Designing a minibinder against a bacterial pyrophosphokinase

The target is 2-amino-4-hydroxy-6-hydroxymethyldihydropteridine pyrophosphokinase from Gammaproteobacteria.

Target sequence: MPNGSDQVYLVTGSNSGNSQNYLKKAILLIERIKNTKIITTSSIYQSKSYGPIKQRDYLNQAIHIETKLNPFELLDQVLSVEDNLGRVREERWGPRIIDIDIVFYGDEEISTPNLTIPHYDWKNRDFFIACLEEISCPFVEGNGLSLKKVKKLV

Starting binder: PEPTEAELREMMDEFAKFLKRLVYDAALENGPSLASPSHPFFQAVQRIYDAGRAEFARLIEEAKEREQ

Computed backbone of the complex, before any changes:
């Protein structure tokens, strides 16, 4: 297991009200993860959802980082960021304010219940692909058709 | 009414997120060894994860066939 990579890609997502601010706050907290540096971020993308409940703003953003943390150390840090932003929830199982997925970590392939890298469903998520293509992620292939289903917000 | 492929993928995503959080919370409360691949707790969660992923894969394939 390597201790670090400069080819690490995260995707953040939020569908709670004020989602754009939570994505910005997530970036600030991710910048504070020790031994980790943000190289670039994508624009924020809004995806159209299935059914009437998904007409709320579900927003995603990709983040390219360099880190000296191994994949499981990084996981602990991103889950800590989620906890910091989600502390205002009143119910244990209520809506999450933010989700942070580790989609790629260099060439690593991991399949455990707490970490699947590459993300187990990334190929079926056009908003993941749209965000990651914008920041030139080397692990995704261009798919112009997928971009038609998402809207660049900023 | 049978669930759609899109609904099943969303359910699978919630399932995976639940197990990820379960392992993390257990390790915080009871010690980091519970998140170790050699720990019996982690191995039990692994078996549940594998079984759930297999069942979701079958259900998703059935939904694709209904939608065609």
């Amino acid at each position: 297991m390597p201790n670090g990579s400069d080819q690490v890609y995260l995707v953040t997502g939020s569908n709670s009200g004020n989602s754009q601010n939570y994505l910005k706050k997530a970036i600030l907290l991710i910048e504070r993860i020790k031994n980790t540096k943000i190289i670039t971020t994508s624009s924020i993308y809004q995806s159209k959802s299935y059914g009437p409940i998904k007409q709320r703003d579900y927003l995603n953003q990709a983040i390219h980082i360099e880190t000296k943390l191994n994949p499981f150390e990084l996981l602990d840090q991103v889950l800590s960021v989620e906890d910091n932003l989600g502390r205002v929830r009143e119910e244990r199982w209520g809506p999450r304010i933010i989700d942070i997925d580790i989609v790629f970590y260099g060439d690593e392939e991991i399949s455990t219940p707490n970490l699947t890298i590459p993300h187990y469903d990334w190929k079926n998520r056009d908003f993941f692909i749209a965000c990651l293509e914008e920041i030139s992620c080397p692990f995704v292939e261009g798919n112009g058709l997928s971009l038609k289903k998402v809207k660049k917000l900023v | 009414p049978e669930p759609t492929e899109a609904e099943l993928r969303e359910m699978m995503d919630e399932f995976a997120k639940f197990l990820k959080r379960l392992v993390y919370d257990a390790a915080l409360e009871n010690g980091p060894s519970l998140a170790s691949p050699s720990h019996p707790f982690f191995q039990a969660v692994q078996r549940i994860y594998d079984a759930g992923r297999a069942e979701f894969a079958r259900l998703i394939e059935e939904a694709k066939e209904r939608e065609q």

All structures and binding changes here are computed predictions, not measurements.

Is predicted binding preserved with V45A and E65K? Both sit on the binder's second helix, where V45 rests against target P113 and E65 has no stable contact. It is preserved and improved, so this candidate becomes the running best. A45 still touches P113 and K65 stays free, while binder K20 gains contact with target L75 and binder Q46 hydrogen-bonds to the backbone of target S111. Alanine may let the helix settle closer, but neither substitution can be credited alone.

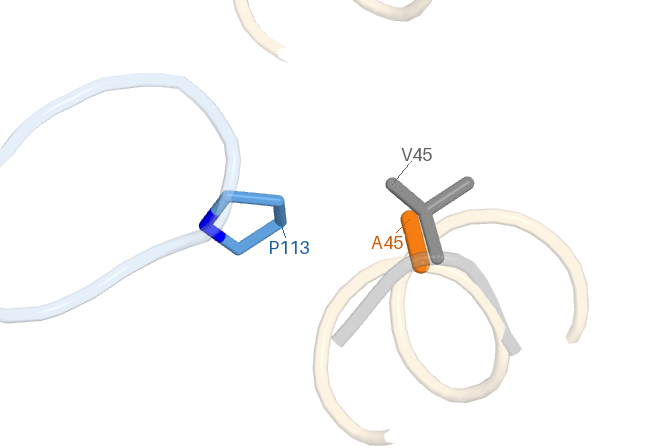
V45A beside target P113, with the old side chain in gray, the new one in orange and the target in blue. Throughout, dashed lines are the polar contacts of just the one model drawn; the discussion ignores those that don't recur across predictions.

Is complex formation favoured or disfavoured by R21K, which replaces a first-helix arginine salt-bridged to target E82 and D83? Strongly disfavoured, the model predicts. Lysine keeps the D83 bridge but loses E82. Arginine's broad guanidinium group probably spans the neighbouring acids better, even with the target's positive R87 and R96 nearby.

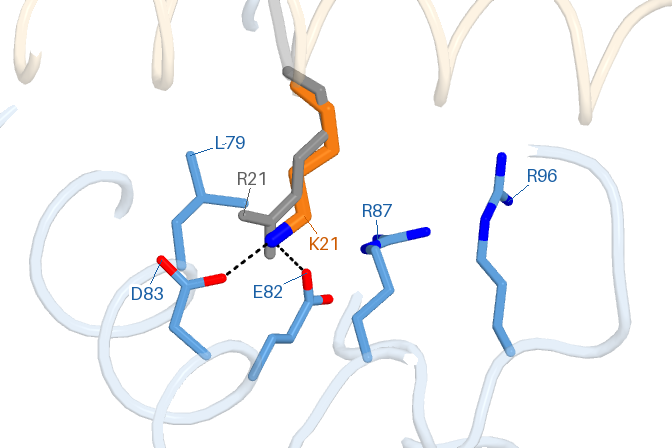
R21K among target L79, E82, D83, R87 and R96.

Is E10D better, worse or the same as the running best? Binder E10 pairs with target K54 in the starting design but now has no steady partner. Predicted binding is about the same, and E10 stays. Aspartate finds no partner either, so shortening this acid seems to matter little.

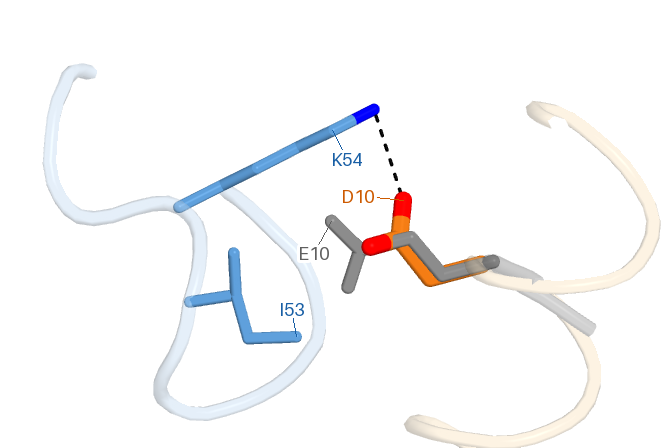
E10D near target I53 and K54.

Does binding survive R21L and R53L, which replace the arginine bridging target E82 and D83 and a second-helix arginine lying against target Y120? No, it is predicted to fall sharply. The model cannot place the binder reliably, leaving no new contacts to read. Leucine cannot form salt bridges, a plausible cost at position 21, though R53L may contribute.

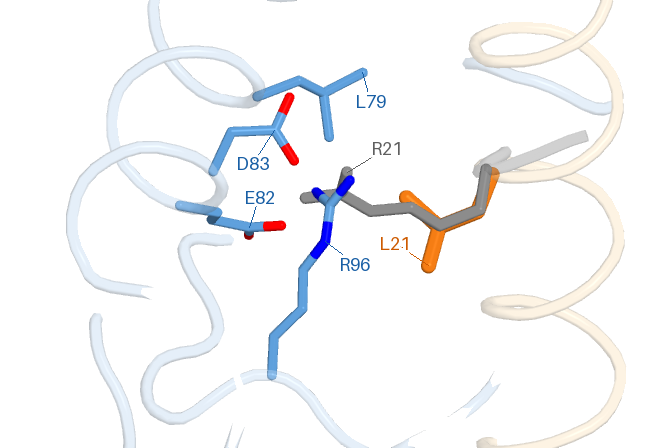
R21L with target L79, E82, D83 and R96.

Does Y24K, replacing a first-helix tyrosine that lies across target D76 and L79, favour or disfavour the complex? It disfavours it in the model. Lysine still touches L79 but loses D76, despite their opposite charges. This patch appears to suit a broad ring better than a flexible, charged chain.

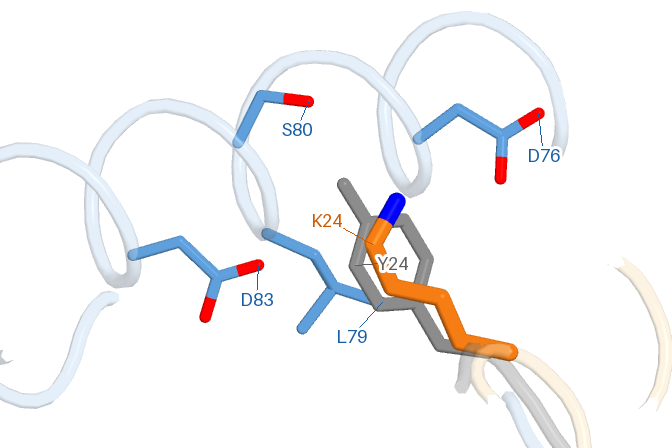
Y24K facing target D76, L79, S80 and D83.

How does a candidate with E7R and M12P compare with the running best? On the first helix, E7 has no regular partner and M12 leans on target Y120. Its predicted binding is worse. R7 stays free and P12 still touches Y120, but binder D13 loses its hydrogen bond to that tyrosine, binder A16 loses contact with it, and binder R9 leaves target N124. New contacts, including D13 with target H119, evidently do not compensate. Proline may distort the helix, although its effect is not isolated.

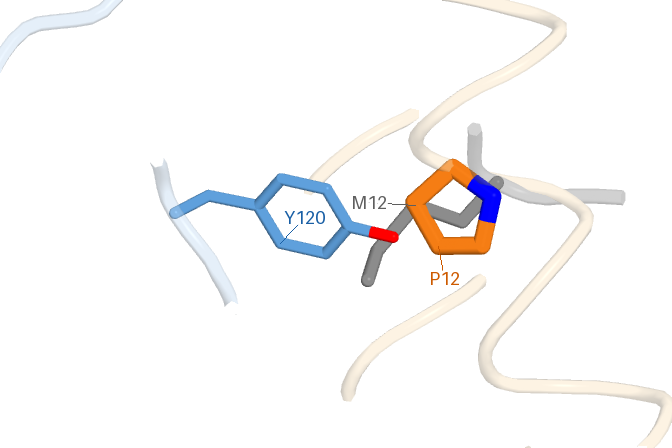
M12P next to target Y120.

Is binding preserved when M12V puts valine in place of that same methionine against target Y120? Yes, it is essentially preserved in the prediction, and the running best stands. Valine maintains the contact, though binder A16 loses its own with Y120. Methionine's full length seems unnecessary here.

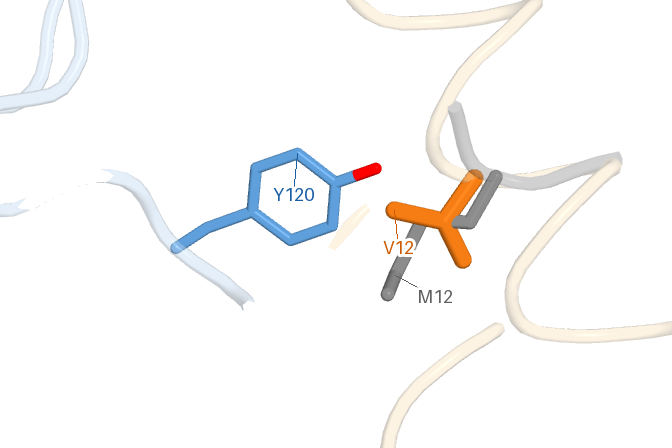
M12V next to target Y120.

Is the complex favoured or disfavoured by K20T, at a first-helix lysine nestled against target L75, L79 and N114? Heavily disfavoured, by the computation. Threonine keeps L79 and N114 and adds a hydrogen bond to the N114 backbone, but no longer reaches L75. Lysine's long hydrocarbon stem probably fills space that a short side chain leaves empty.

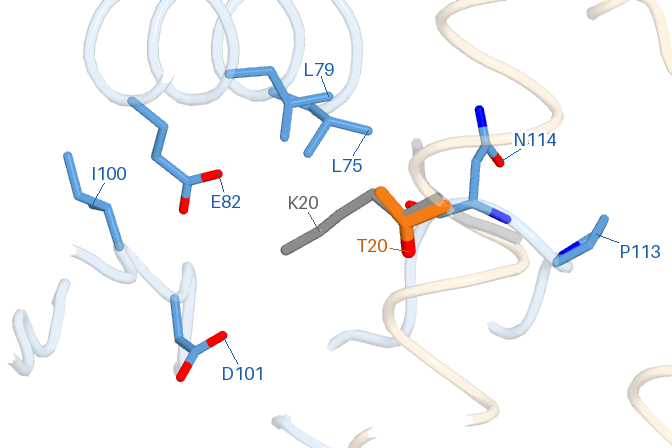
K20T amid target residues including L75, L79, D101 and N114.

Is the candidate with E29K and Y49K better, worse or the same? Binder E29 makes no lasting contact, while Y49, on the second helix, presses against target T112 and P113 and hydrogen-bonds to T116. It is predicted to be worse. K29 remains unengaged. K49 keeps T112 and hydrogen-bonds to target S111 but gives up P113 and T116. Losing the ring and its hydroxyl is the likelier cause, despite a new salt bridge from binder E14 to target R96, though E29K could share the blame.

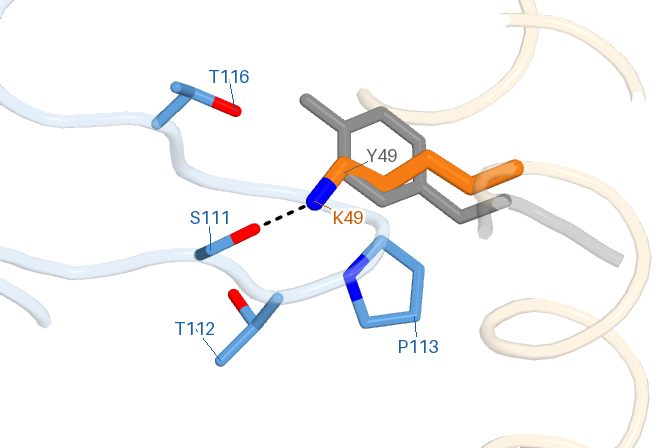
Y49K alongside target S111, T112, P113 and T116.

Is binding retained with F42N, which replaces a second-helix phenylalanine covering target T112 and P113? No, predicted binding is greatly reduced, and no dependable bound arrangement emerges. Aromatic rings often stack well against proline, and small, polar asparagine presumably cannot supply that surface.

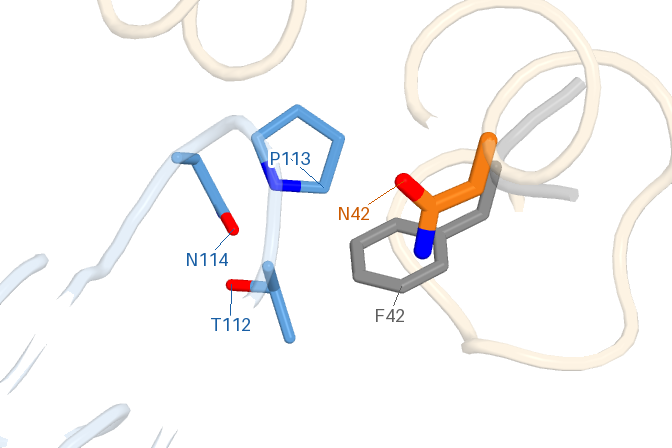
F42N by target T112, P113 and N114.

Is complex formation helped or hindered by D25E, at a first-helix aspartate with no steady target contact? Helped, according to the model, and this becomes the running best. Glutamate forms a salt bridge with target R96. Its extra methylene likely brings the same charge within reach.

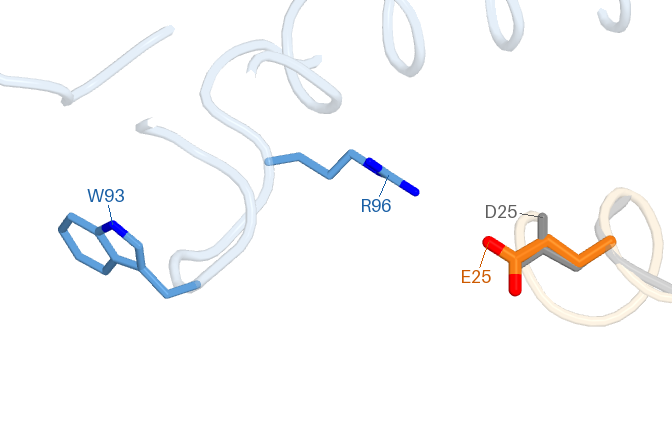
D25E near target W93 and R96.

Is F42I, which puts isoleucine in place of the ring on target T112 and P113, better, worse or the same? Far worse in predicted binding. Isoleucine only grazes P113. Binder R21 and Q46 lose their hydrogen bonds to the target backbone and binder Y24 leaves target D76, although other contacts appear, including a salt bridge from binder K20 to target D101. Hydrophobicity alone seems insufficient without phenylalanine's flat shape.

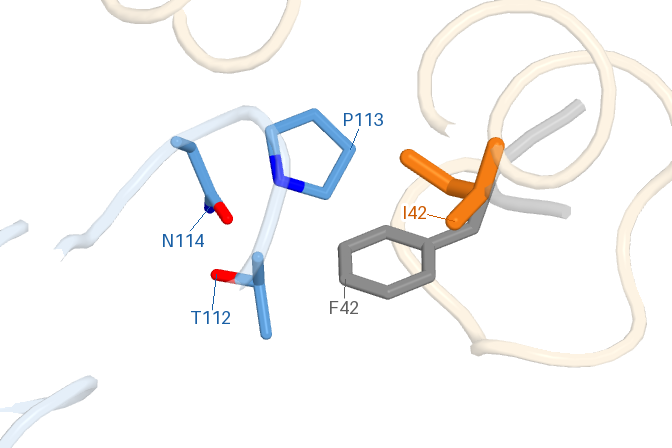
F42I by target T112, P113 and N114.

Does binding hold up when M12K swaps the methionine on target Y120 for lysine? Yes, it is predicted to be essentially unchanged, and M12 stays. Lysine also rests on Y120, while binder R53 leaves that ring and, along with binder Y49, hydrogen-bonds to target S111. Lysine's stem can apparently stand in for methionine.

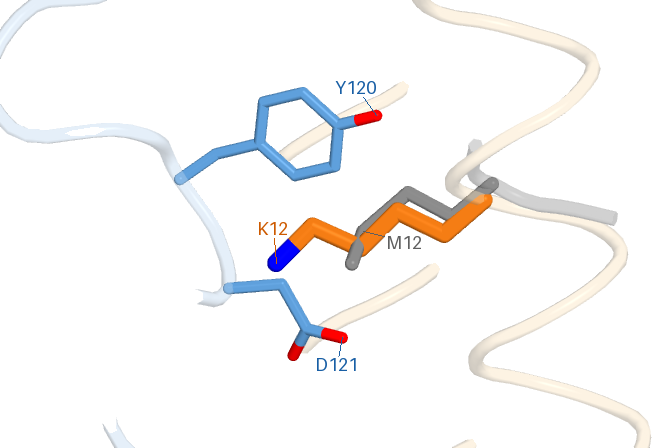
M12K with target Y120 and D121.

Do A16M and N30Q together favour or disfavour the complex? Both lie on the first helix, where A16 touches target Y120 and N30 has no consistent partner. They favour it in the model, and both join the running best. M16 lies against Y120 and Q30 stays free. Binder M12 gains target D121 and binder Y49 gains target S111, while the E25 salt bridge and R53's contact with Y120 disappear. Methionine may cover the tyrosine more fully, but the gain belongs to the pair.

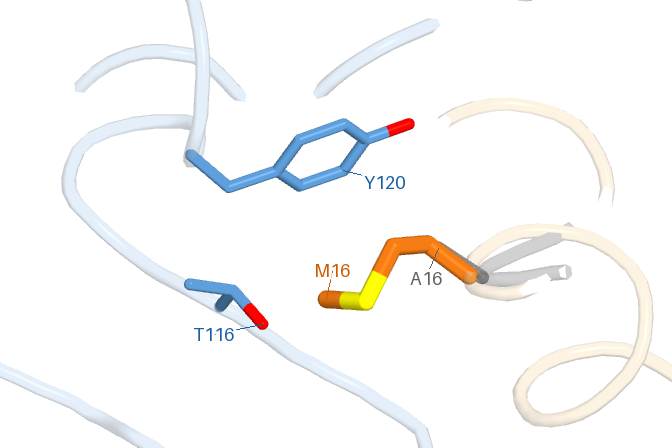
A16M beside target T116 and Y120.

Is M16E, which turns this new methionine on target Y120 into an acid, better, worse or the same as the running best? Worse, the model predicts. Glutamate still touches Y120 and hydrogen bonds appear elsewhere, but binder M12 loses target D121. A negative charge is probably a poorer neighbour for the ring than a nonpolar side chain.

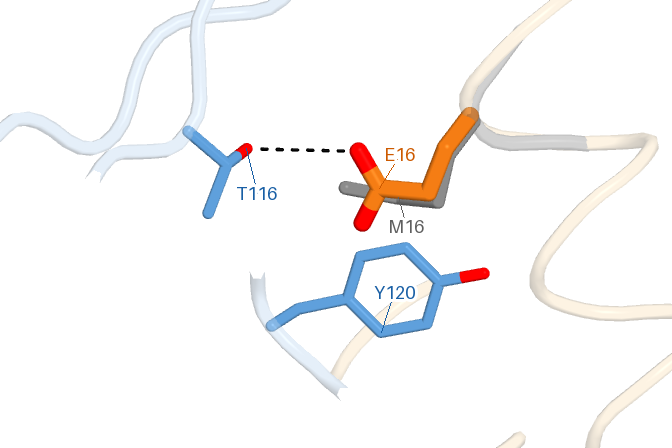
M16E beside target T116 and Y120.

Is binding preserved with F42Y and Q46D? Binder F42 covers target T112 and P113, while Q46 touches P113 and hydrogen-bonds to the target's S111 backbone. No, predicted binding drops steeply. Y42 has no stable contact, D46 keeps P113 but loses the hydrogen bond, and binder M12 again leaves target D121. The added hydroxyl may not fit, and aspartate lacks glutamine's reach and amide group. Either substitution, or both, could be responsible.

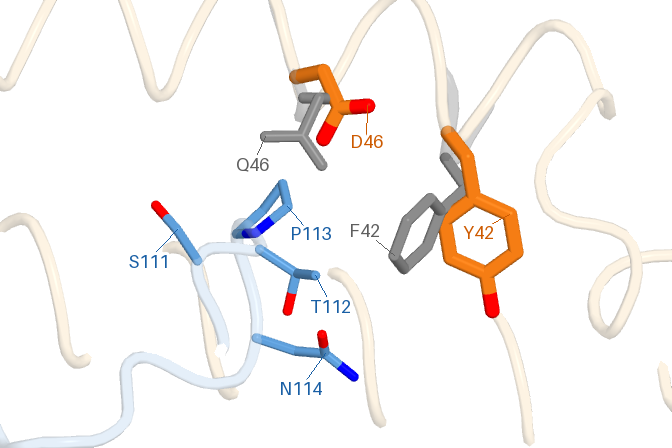
F42Y and Q46D along target S111, T112, P113 and N114.

The best design overall carries A16M, D25E, N30Q, V45A and E65K. It is predicted to bind far better than the starting design, and its interface is modelled with confidence.

Its sequence: PEPTEAELREMMDEFMKFLKRLVYEAALEQGPSLASPSHPFFQAAQRIYDAGRAEFARLIEEAKKREQ

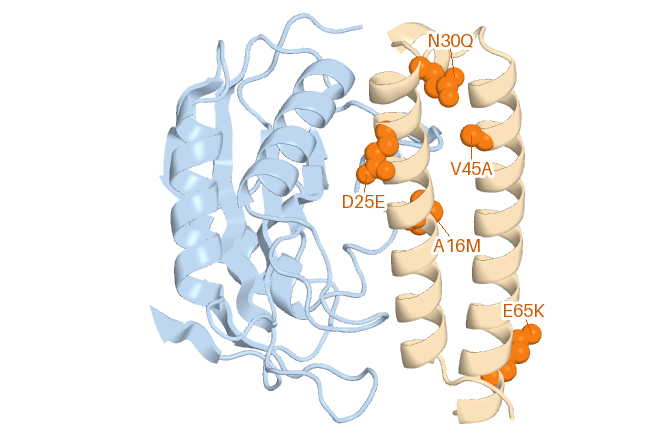
The whole final complex, with the target in pale blue, the binder in pale orange and side chains that differ from the start as orange spheres.

The predictions favour a binder whose second helix fits closely around the target's S111 to T116 stretch, especially P113. That means phenylalanine at binder position 42 and, judging from paired substitutions, alanine at 45, glutamine at 46 and tyrosine at 49. On the first helix, they favour a long K20 reaching target L75, R21 spanning target E82 and D83, and aromatic Y24 over target D76 and L79.

Against target Y120, binder position 16 appears to prefer a nonpolar side chain such as methionine, while 12 accepts methionine, valine or lysine. Glutamate is favoured over aspartate at 25, although its salt bridge does not persist. Binder R9, D13, E14 and K17 also form modelled salt bridges, but their importance is untested. The predictions argue against shortening K20, replacing R21, Y24 or F42, putting an acid at 16 and, less certainly, putting proline in the first helix. At positions 21 and 42, matching charge or hydrophobicity appears insufficient unless the shape matches too.